# Editing a minibinder against a Bacillaceae HTH protein

The target is an HTH cro/C1-type domain-containing protein from Bacillaceae.

Target sequence: MKSRLKEILDNRGMKYSFVAKKANIASSTMSALVKGGLPTLPVAYRIARVLDMRLEDIWIEDDYEDKSSRGRIK

Starting binder: SPARRRRFRRLWWRAFRIIIRLKERLERRRRGGGASPEDLEEIDELLERLRRLIEEMRPLALDPDDRENVRSFEDEHRLLVRMRRQ

Structure prediction before any mutation:
């Protein structure tokens, strides 16, 4: 339940407006996503394609909140 | 409420992962020229699980952004059902 989108873009030095343009999404939508908002599915697909990443590498489950049931139970 | 928001985000993530699994399996079926009865049963099971998750998310989506997000899952579910029927 955690977005790594801001971290990834900042580490790659990518402008948010550039990614929004390449993903064909509104600048306001991109701003909300960078702040941790949840994407709609079409938006998530387009961003993952622009970044050449899997969806689950960008929007990840927060392991610390799920630790009692999912964390290191294996 | 914070609890409602946390539950909505948890359901969102679970539905999101099921969609990824469904797309992978349906694409493999399309390319591979068919699927075993066991593969189809698994796809049908995932589709039903996704439907139930979306139903759980819907009452938690109180603002317009969450409602639009739920609508995107509803649209994707319909698409995946259509793909299964082909």
């Amino acid at each position: 339940m955690k977005s790594r989108l801001k971290e990834i873009l900042d580490n790659r030095g990518m402008k948010y407006s550039f990614v929004a343009k390449k993903a064909n999404i509104a600048s306001s939508t991109m701003s909300a996503l960078v702040k941790g908002g949840l994407p709609t599915l079409p938006v998530a697909y387009r961003i993952a394609r622009v970044l050449d990443m899997r969806l689950e590498d960008i929007w990840i489950e927060d392991d610390y909140e799920d630790k009692s049931s999912r964390g290191r139970i294996k | 409420s914070p609890a409602r928001r946390r539950r909505f985000r948890r359901l969102w993530w679970r539905a999101f992962r099921i969609i990824i699994r469904l797309k992978e399996r349906l694409e493999r079926r399309r390319r591979g020229g068919g699927a075993s009865p066991e593969d189809l049963e698994e796809i049908d099971e995932l589709l039903e699980r996704l439907r139930r998750l979306i139903e759980e998310m819907r009452p938690l989506a109180l603002d317009p952004d969450d409602r639009e997000n739920v609508r995107s899952f509803e649209d994707e579910h319909r698409l995946l059902v259509r793909m299964r029927r082909q």

All structures and binding changes described here are computational predictions, not experimental observations.

## Binder helix 3 and the target's L38 to L41 stretch

The first design changes N to P at position 69, in the binder's third helix. The asparagine hydrogen bonds to the backbone of target L38 and P39 and rests against T40. This design ranks lower, so the starting sequence remains the working design. Proline still touches target T40, but the hydrogen bonds are gone, as is the contact between binder I19 and target L41. Proline has no donor to offer, and it may also strain the helix.

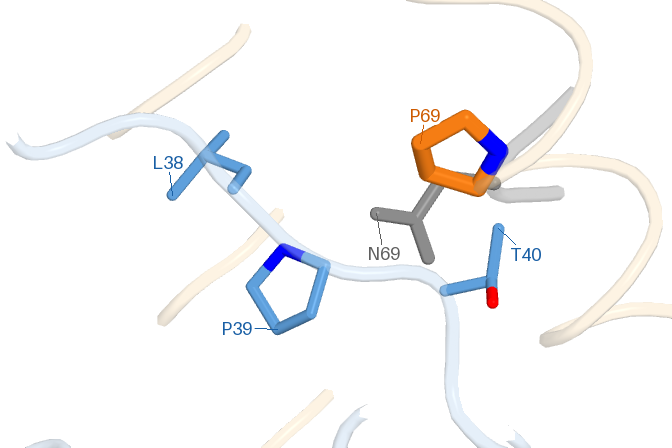
N to P at position 69 beside target L38, P39 and T40, with the old side chain gray, the new one orange and target residues blue. Here and below, any dashes link polar atoms that lie close in one sampled model; the text counts only contacts that most of the models share.

Next come R to K at position 10, in helix 1, and S to G at position 72, in helix 3. The arginine only grazes target D66, while the serine hydrogen bonds to the backbone of target L41. Predicted binding is greatly reduced, and neither edit is kept. No reliable pose emerges. Glycine lacks the hydroxyl and tends to loosen helices, which makes it a plausible cause, but the two edits are not separated.

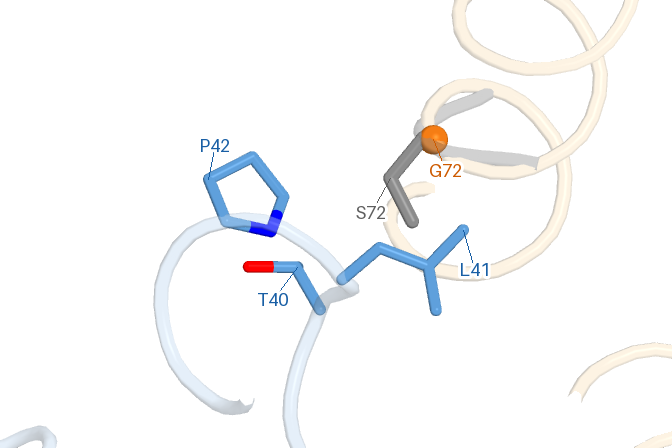
S to G at position 72, overlaid on the earlier pose near target T40, L41 and P42.

N to Q at position 69 lengthens the side chain that bonds to the backbone of target L38 and P39. The modelled interface deteriorates. Glutamine keeps the L38 bond and the T40 contact but misses P39, and binder F8 comes off target L38. The extra methylene probably puts the amide out of register with this loop.

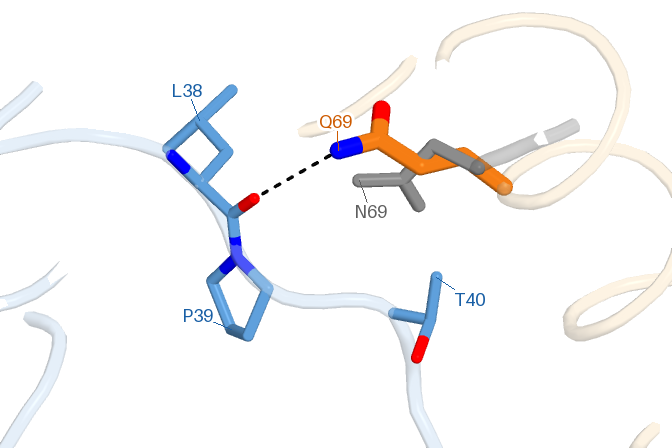
N to Q at position 69, with target L38, P39 and T40.

F to Y at position 73 adds a hydroxyl to a helix 3 ring that lies against target L41. Predicted binding is essentially unchanged, and the working design keeps phenylalanine. Tyrosine covers L41 too, so either ring seems to serve. Elsewhere, binder R17 gains a salt bridge to target E61, while binder I19 loses target L41 and binder N69 loses its bond to target P39.

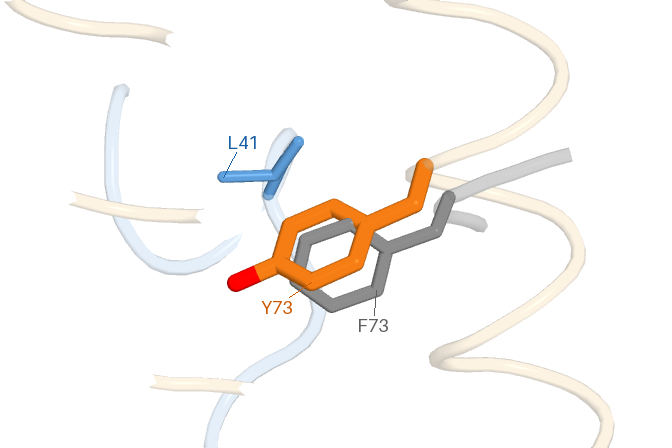
F to Y at position 73, with target L41.

N to D at position 69 swaps the amide that bonds to target L38 and P39 for a carboxylate of similar size. The design ranks far lower and cannot be placed on the target with confidence. Aspartate's side chain cannot donate hydrogen bonds, so it likely presents an unsatisfied charge to the loop's carbonyls.

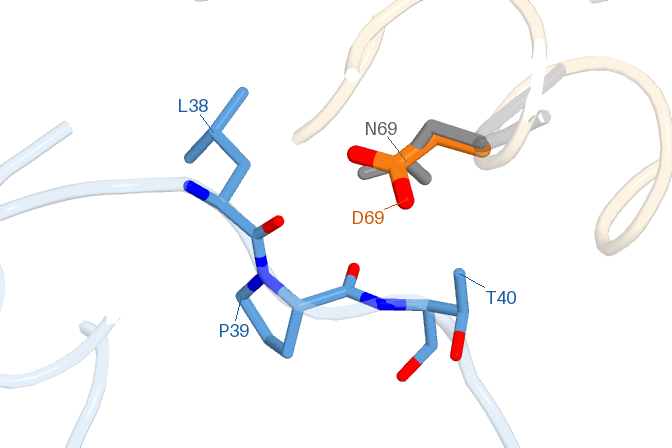
N to D at position 69, superimposed on the earlier pose by target L38, P39 and T40.

With F to E at position 73, a flexible acid replaces the ring on target L41. The modelled interaction gets much weaker, leaving no dependable structure to inspect. Burying a charge against leucine would cost hydration and return little.

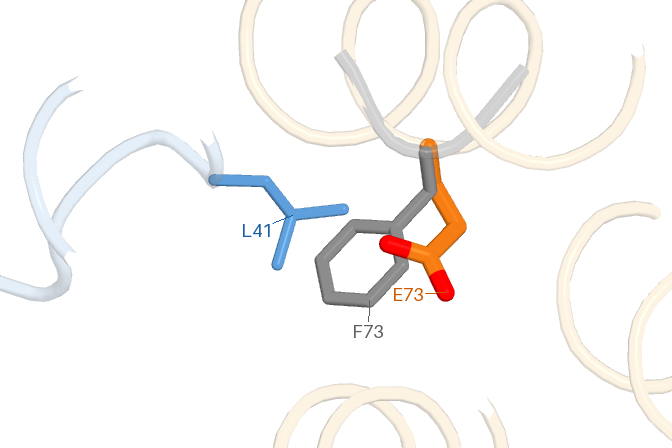
F to E at position 73, laid over the earlier pose next to target L41.

N to A at position 69 trims away the group that bonds to target L38 and P39. This design is inferior by the score. Alanine only brushes target T40, and binder F8 loses target L38. The penalty is smaller than with aspartate, suggesting that missing hydrogen bonds cost less here than a misplaced charge.

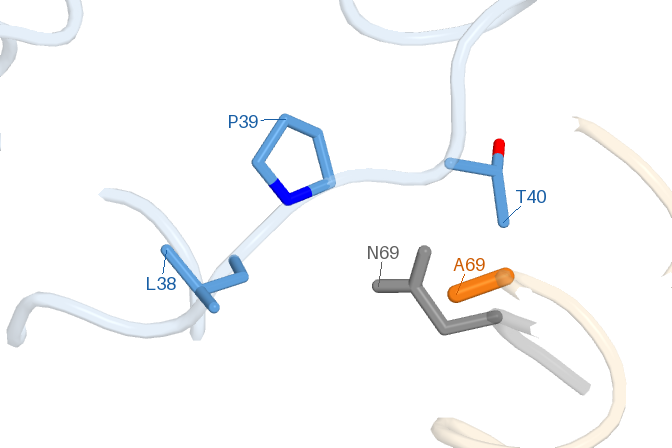
N to A at position 69, with target L38, P39 and T40.

F to D at position 73 puts a short acid where the ring meets target L41. Predicted binding is sharply reduced, and again the pose is uncertain. Taken with glutamate and tyrosine, this points to a need for a broad nonpolar surface against that leucine.

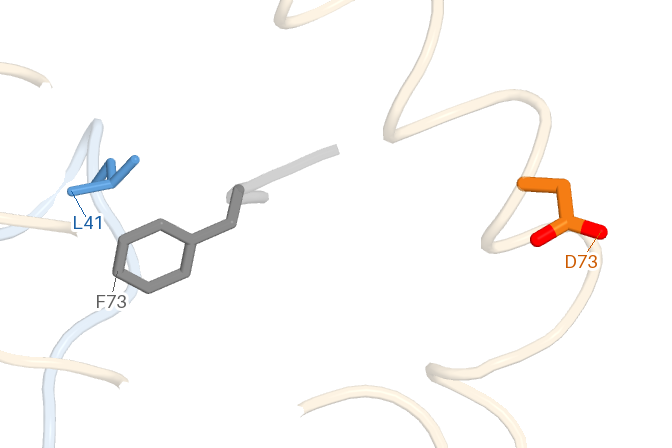
F to D at position 73, overlaid on the earlier pose with target L41.

The next design pairs I to M at position 19, in helix 1, with F to M at position 73. Both original residues touch target L41. It ranks lower, so the working design is still the starting sequence. Binder M19 holds on to L41, but M73 hardly reaches it, and the pose shifts. Binder W13, F16 and R17 pick up target P39, A44 and E61, respectively. Meanwhile, helix 3 loses its hydrogen bonds to target P39 and L41 and its packing against Y45. Flexible methionines may locate the binder less precisely, though neither edit can be blamed alone.

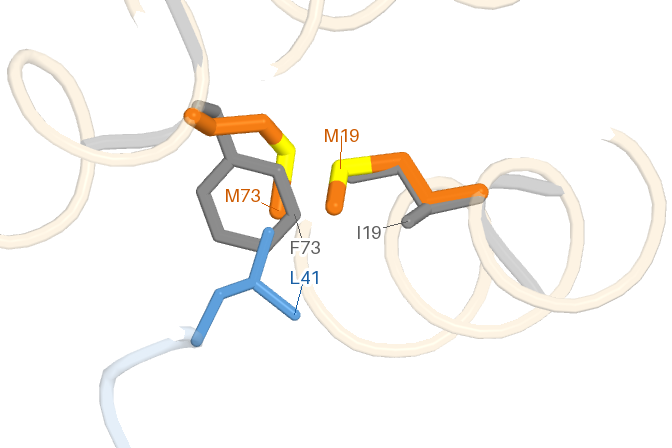
I to M at position 19 and F to M at position 73 around target L41, with the old binder laid onto the new pose.

## Binder helix 1 and the surface around target L38 and W59

F to L at position 16 shrinks a helix 1 residue that sits against target L41, L55 and W59. The modelled interface improves greatly, and this becomes the working design. Leucine makes only light contact with target L41 and L55, while binder K23 switches from packing against target Y45 to hydrogen bonding with it. These contacts do not readily explain so large a gain. Perhaps the ring is too bulky for this spot, and leucine lets the helix settle.

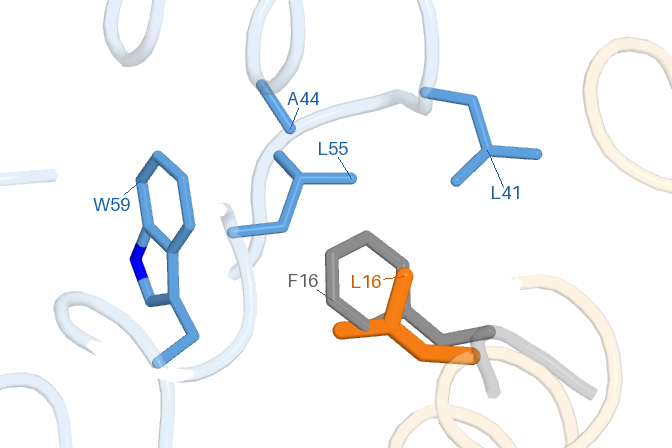
F to L at position 16, among target L41, A44, L55 and W59.

On that background, R to Q at position 14 removes a helix 1 charge that has no stable contact with the target. Predicted binding is reduced, so arginine stays. Glutamine finds no steady partner either, although binder R17 gains a salt bridge to target E61. The contacts leave the decline unexplained.

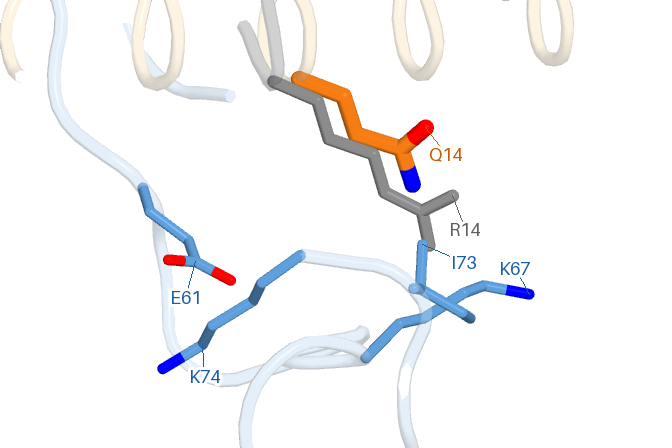
R to Q at position 14, with target E61, K67, I73 and K74.

F to E at position 8 comes together with L to M at position 46. The phenylalanine, in helix 1, leans on target L38, while the leucine, in helix 2, has no lasting target contact. The design is far inferior by the score and is dropped. Neither new residue engages the target, and on helix 3, binder E68 loses target T40 while binder N69 and S72 lose their bonds to target P39 and L41. Trading a nonpolar contact for a charge is the likelier cause, but an effect of the methionine cannot be excluded.

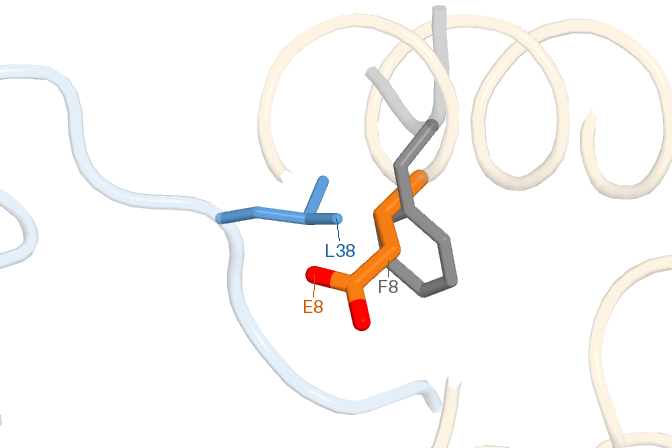
F to E at position 8, with target L38.

W to F at position 13 reduces a helix 1 aromatic that touches target M1, W59, I60 and E61. The modelled interaction gets stronger, and the edit joins L16 in the working design. Phenylalanine keeps target W59, I60 and E61 and exchanges M1 for L38. In addition, binder R17 forms a salt bridge with target E61, binder I20 meets target L55, and binder N69 bonds to the backbone of target L38. The smaller ring may fit this largely nonpolar patch more easily, letting its neighbours close in.

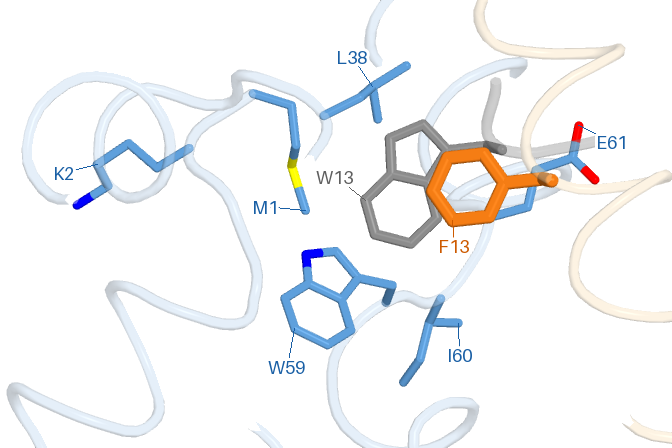
W to F at position 13, with target M1, K2, L38, W59, I60 and E61.

Further along helix 1, R to H at position 17 is combined with K to D at position 23. The arginine has the salt bridge to target E61, and the lysine now only skims target Y45. This design ranks higher, and both edits are carried forward. Histidine lies against target E56 and E61 and hydrogen bonds to the backbone of W59, while aspartate hydrogen bonds to Y45. Binder R10 gains target M1, and binder F13 gains target M1 and K2 while leaving E61. Binder E76 gives up its contacts with target Y45. Short side chains making directed hydrogen bonds may suit this surface better than long, mobile cations, but the credit belongs to the pair.

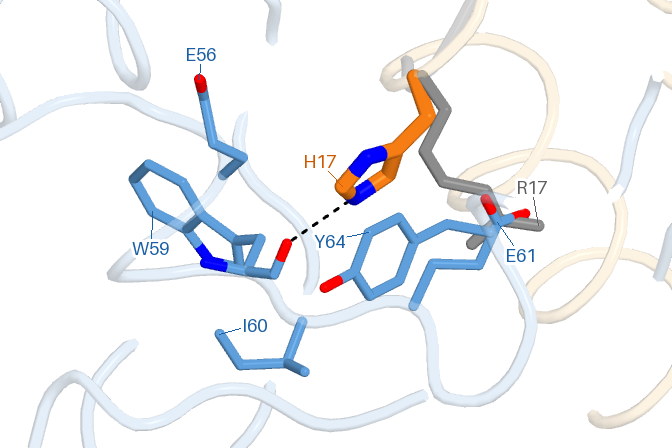
R to H at position 17 near target E56, W59, I60, E61 and Y64, with the old binder laid onto the new pose.

## The binder's periphery and the target's G36 to T40 loop

G to A at position 32, in a binder loop, accompanies P to R at position 59, in helix 2. Neither original residue has a steady target contact. Predicted binding is about the same, and the working design stays as it is. The replacements also make no steady contact, which probably explains why they matter so little.

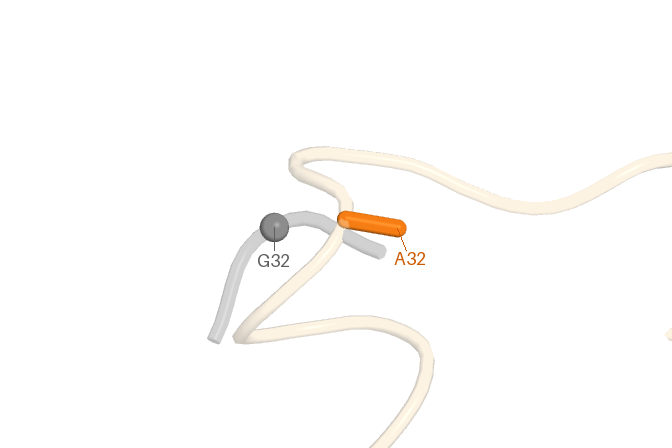
G to A at position 32, with no target residue near enough to draw.

Another design makes R to E at position 10 and L to R at position 79. The arginine touches target M1, while the leucine, in helix 3, has no regular partner on the target. It ranks about level with the working design and is not adopted. Glutamate still touches M1, and the new arginine stays unengaged. Binder E24 also ceases to sit near the like charge of target E56, with no net benefit. The M1 contact appears not to depend on the sign of the charge.

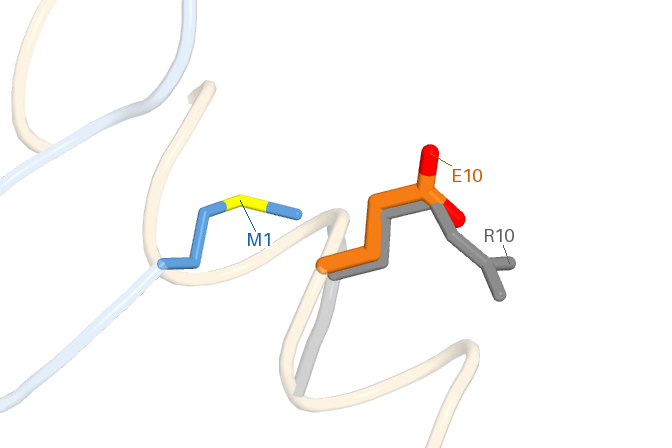
R to E at position 10, with target M1.

R to T at position 9 and N to H at position 69 alter contacts with the same target loop from helices 1 and 3. The arginine bonds to the backbone of target G36 and lies along L38, and the asparagine bonds to target L38 and P39. The modelled interface deteriorates markedly, so both edits are discarded. Histidine preserves the backbone bonds and presses against target L38, P39 and T40. Threonine, however, loses target G36 and scarcely reaches L38, and binder F8 and L16 lose target L38 and W59, respectively. Loss of the arginine's reach, crowding by histidine, or both could be responsible.

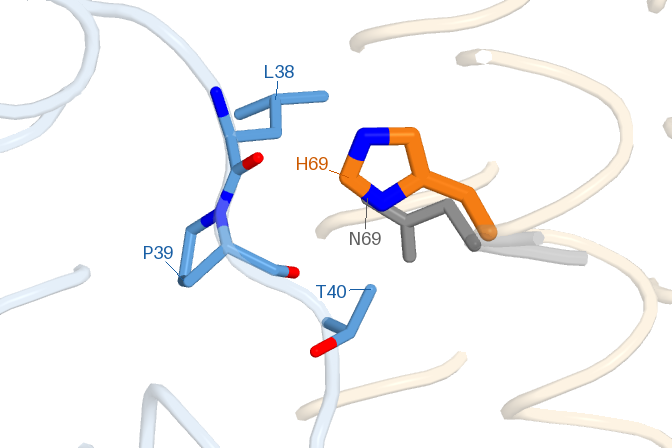
N to H at position 69, with target L38, P39 and T40.

## The interface as a whole

The best design carries W to F at position 13, F to L at position 16, R to H at position 17 and K to D at position 23. It ranks far higher than the start, and its interface is predicted with confidence.

Final binder: SPARRRRFRRLWFRALHIIIRLDERLERRRRGGGASPEDLEEIDELLERLRRLIEEMRPLALDPDDRENVRSFEDEHRLLVRMRRQ

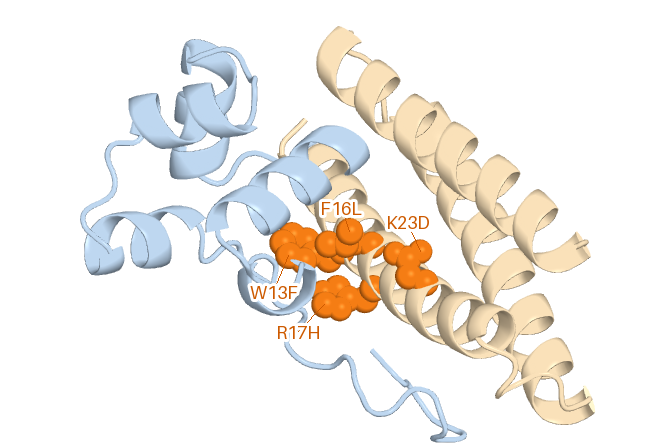
The final complex, with the target pale blue, the binder pale orange and side chains that differ from the start as orange spheres.

On binder helix 1, the predictions favor a nonpolar face of carefully chosen size. F8 and W12 cover target L38, and I19 and I20 meet target L41 and L55, respectively. Between them, near target W59, phenylalanine is preferred to tryptophan at position 13, and leucine to phenylalanine at position 16. Polar contacts border this face: binder R9 bonds to the backbone of target G36, and binder H17 and D23, favored as a pair, bond to the target's W59 backbone and to Y45.

On binder helix 3, the predictions favor asparagine at position 69 for the backbone of target L38 and P39, and an aromatic ring at position 73 for target L41. They also suggest keeping the small hydrogen-bonding serine at position 72, although the evidence there, as at positions 8, 9 and 19, comes only from paired edits.

The clearest things to avoid, by these predictions, are aspartate at binder position 69 and either acid at position 73. Proline, alanine and glutamine at position 69 are also disfavored, as is glutamine in place of binder R14, even though that arginine makes no steady contact with the target.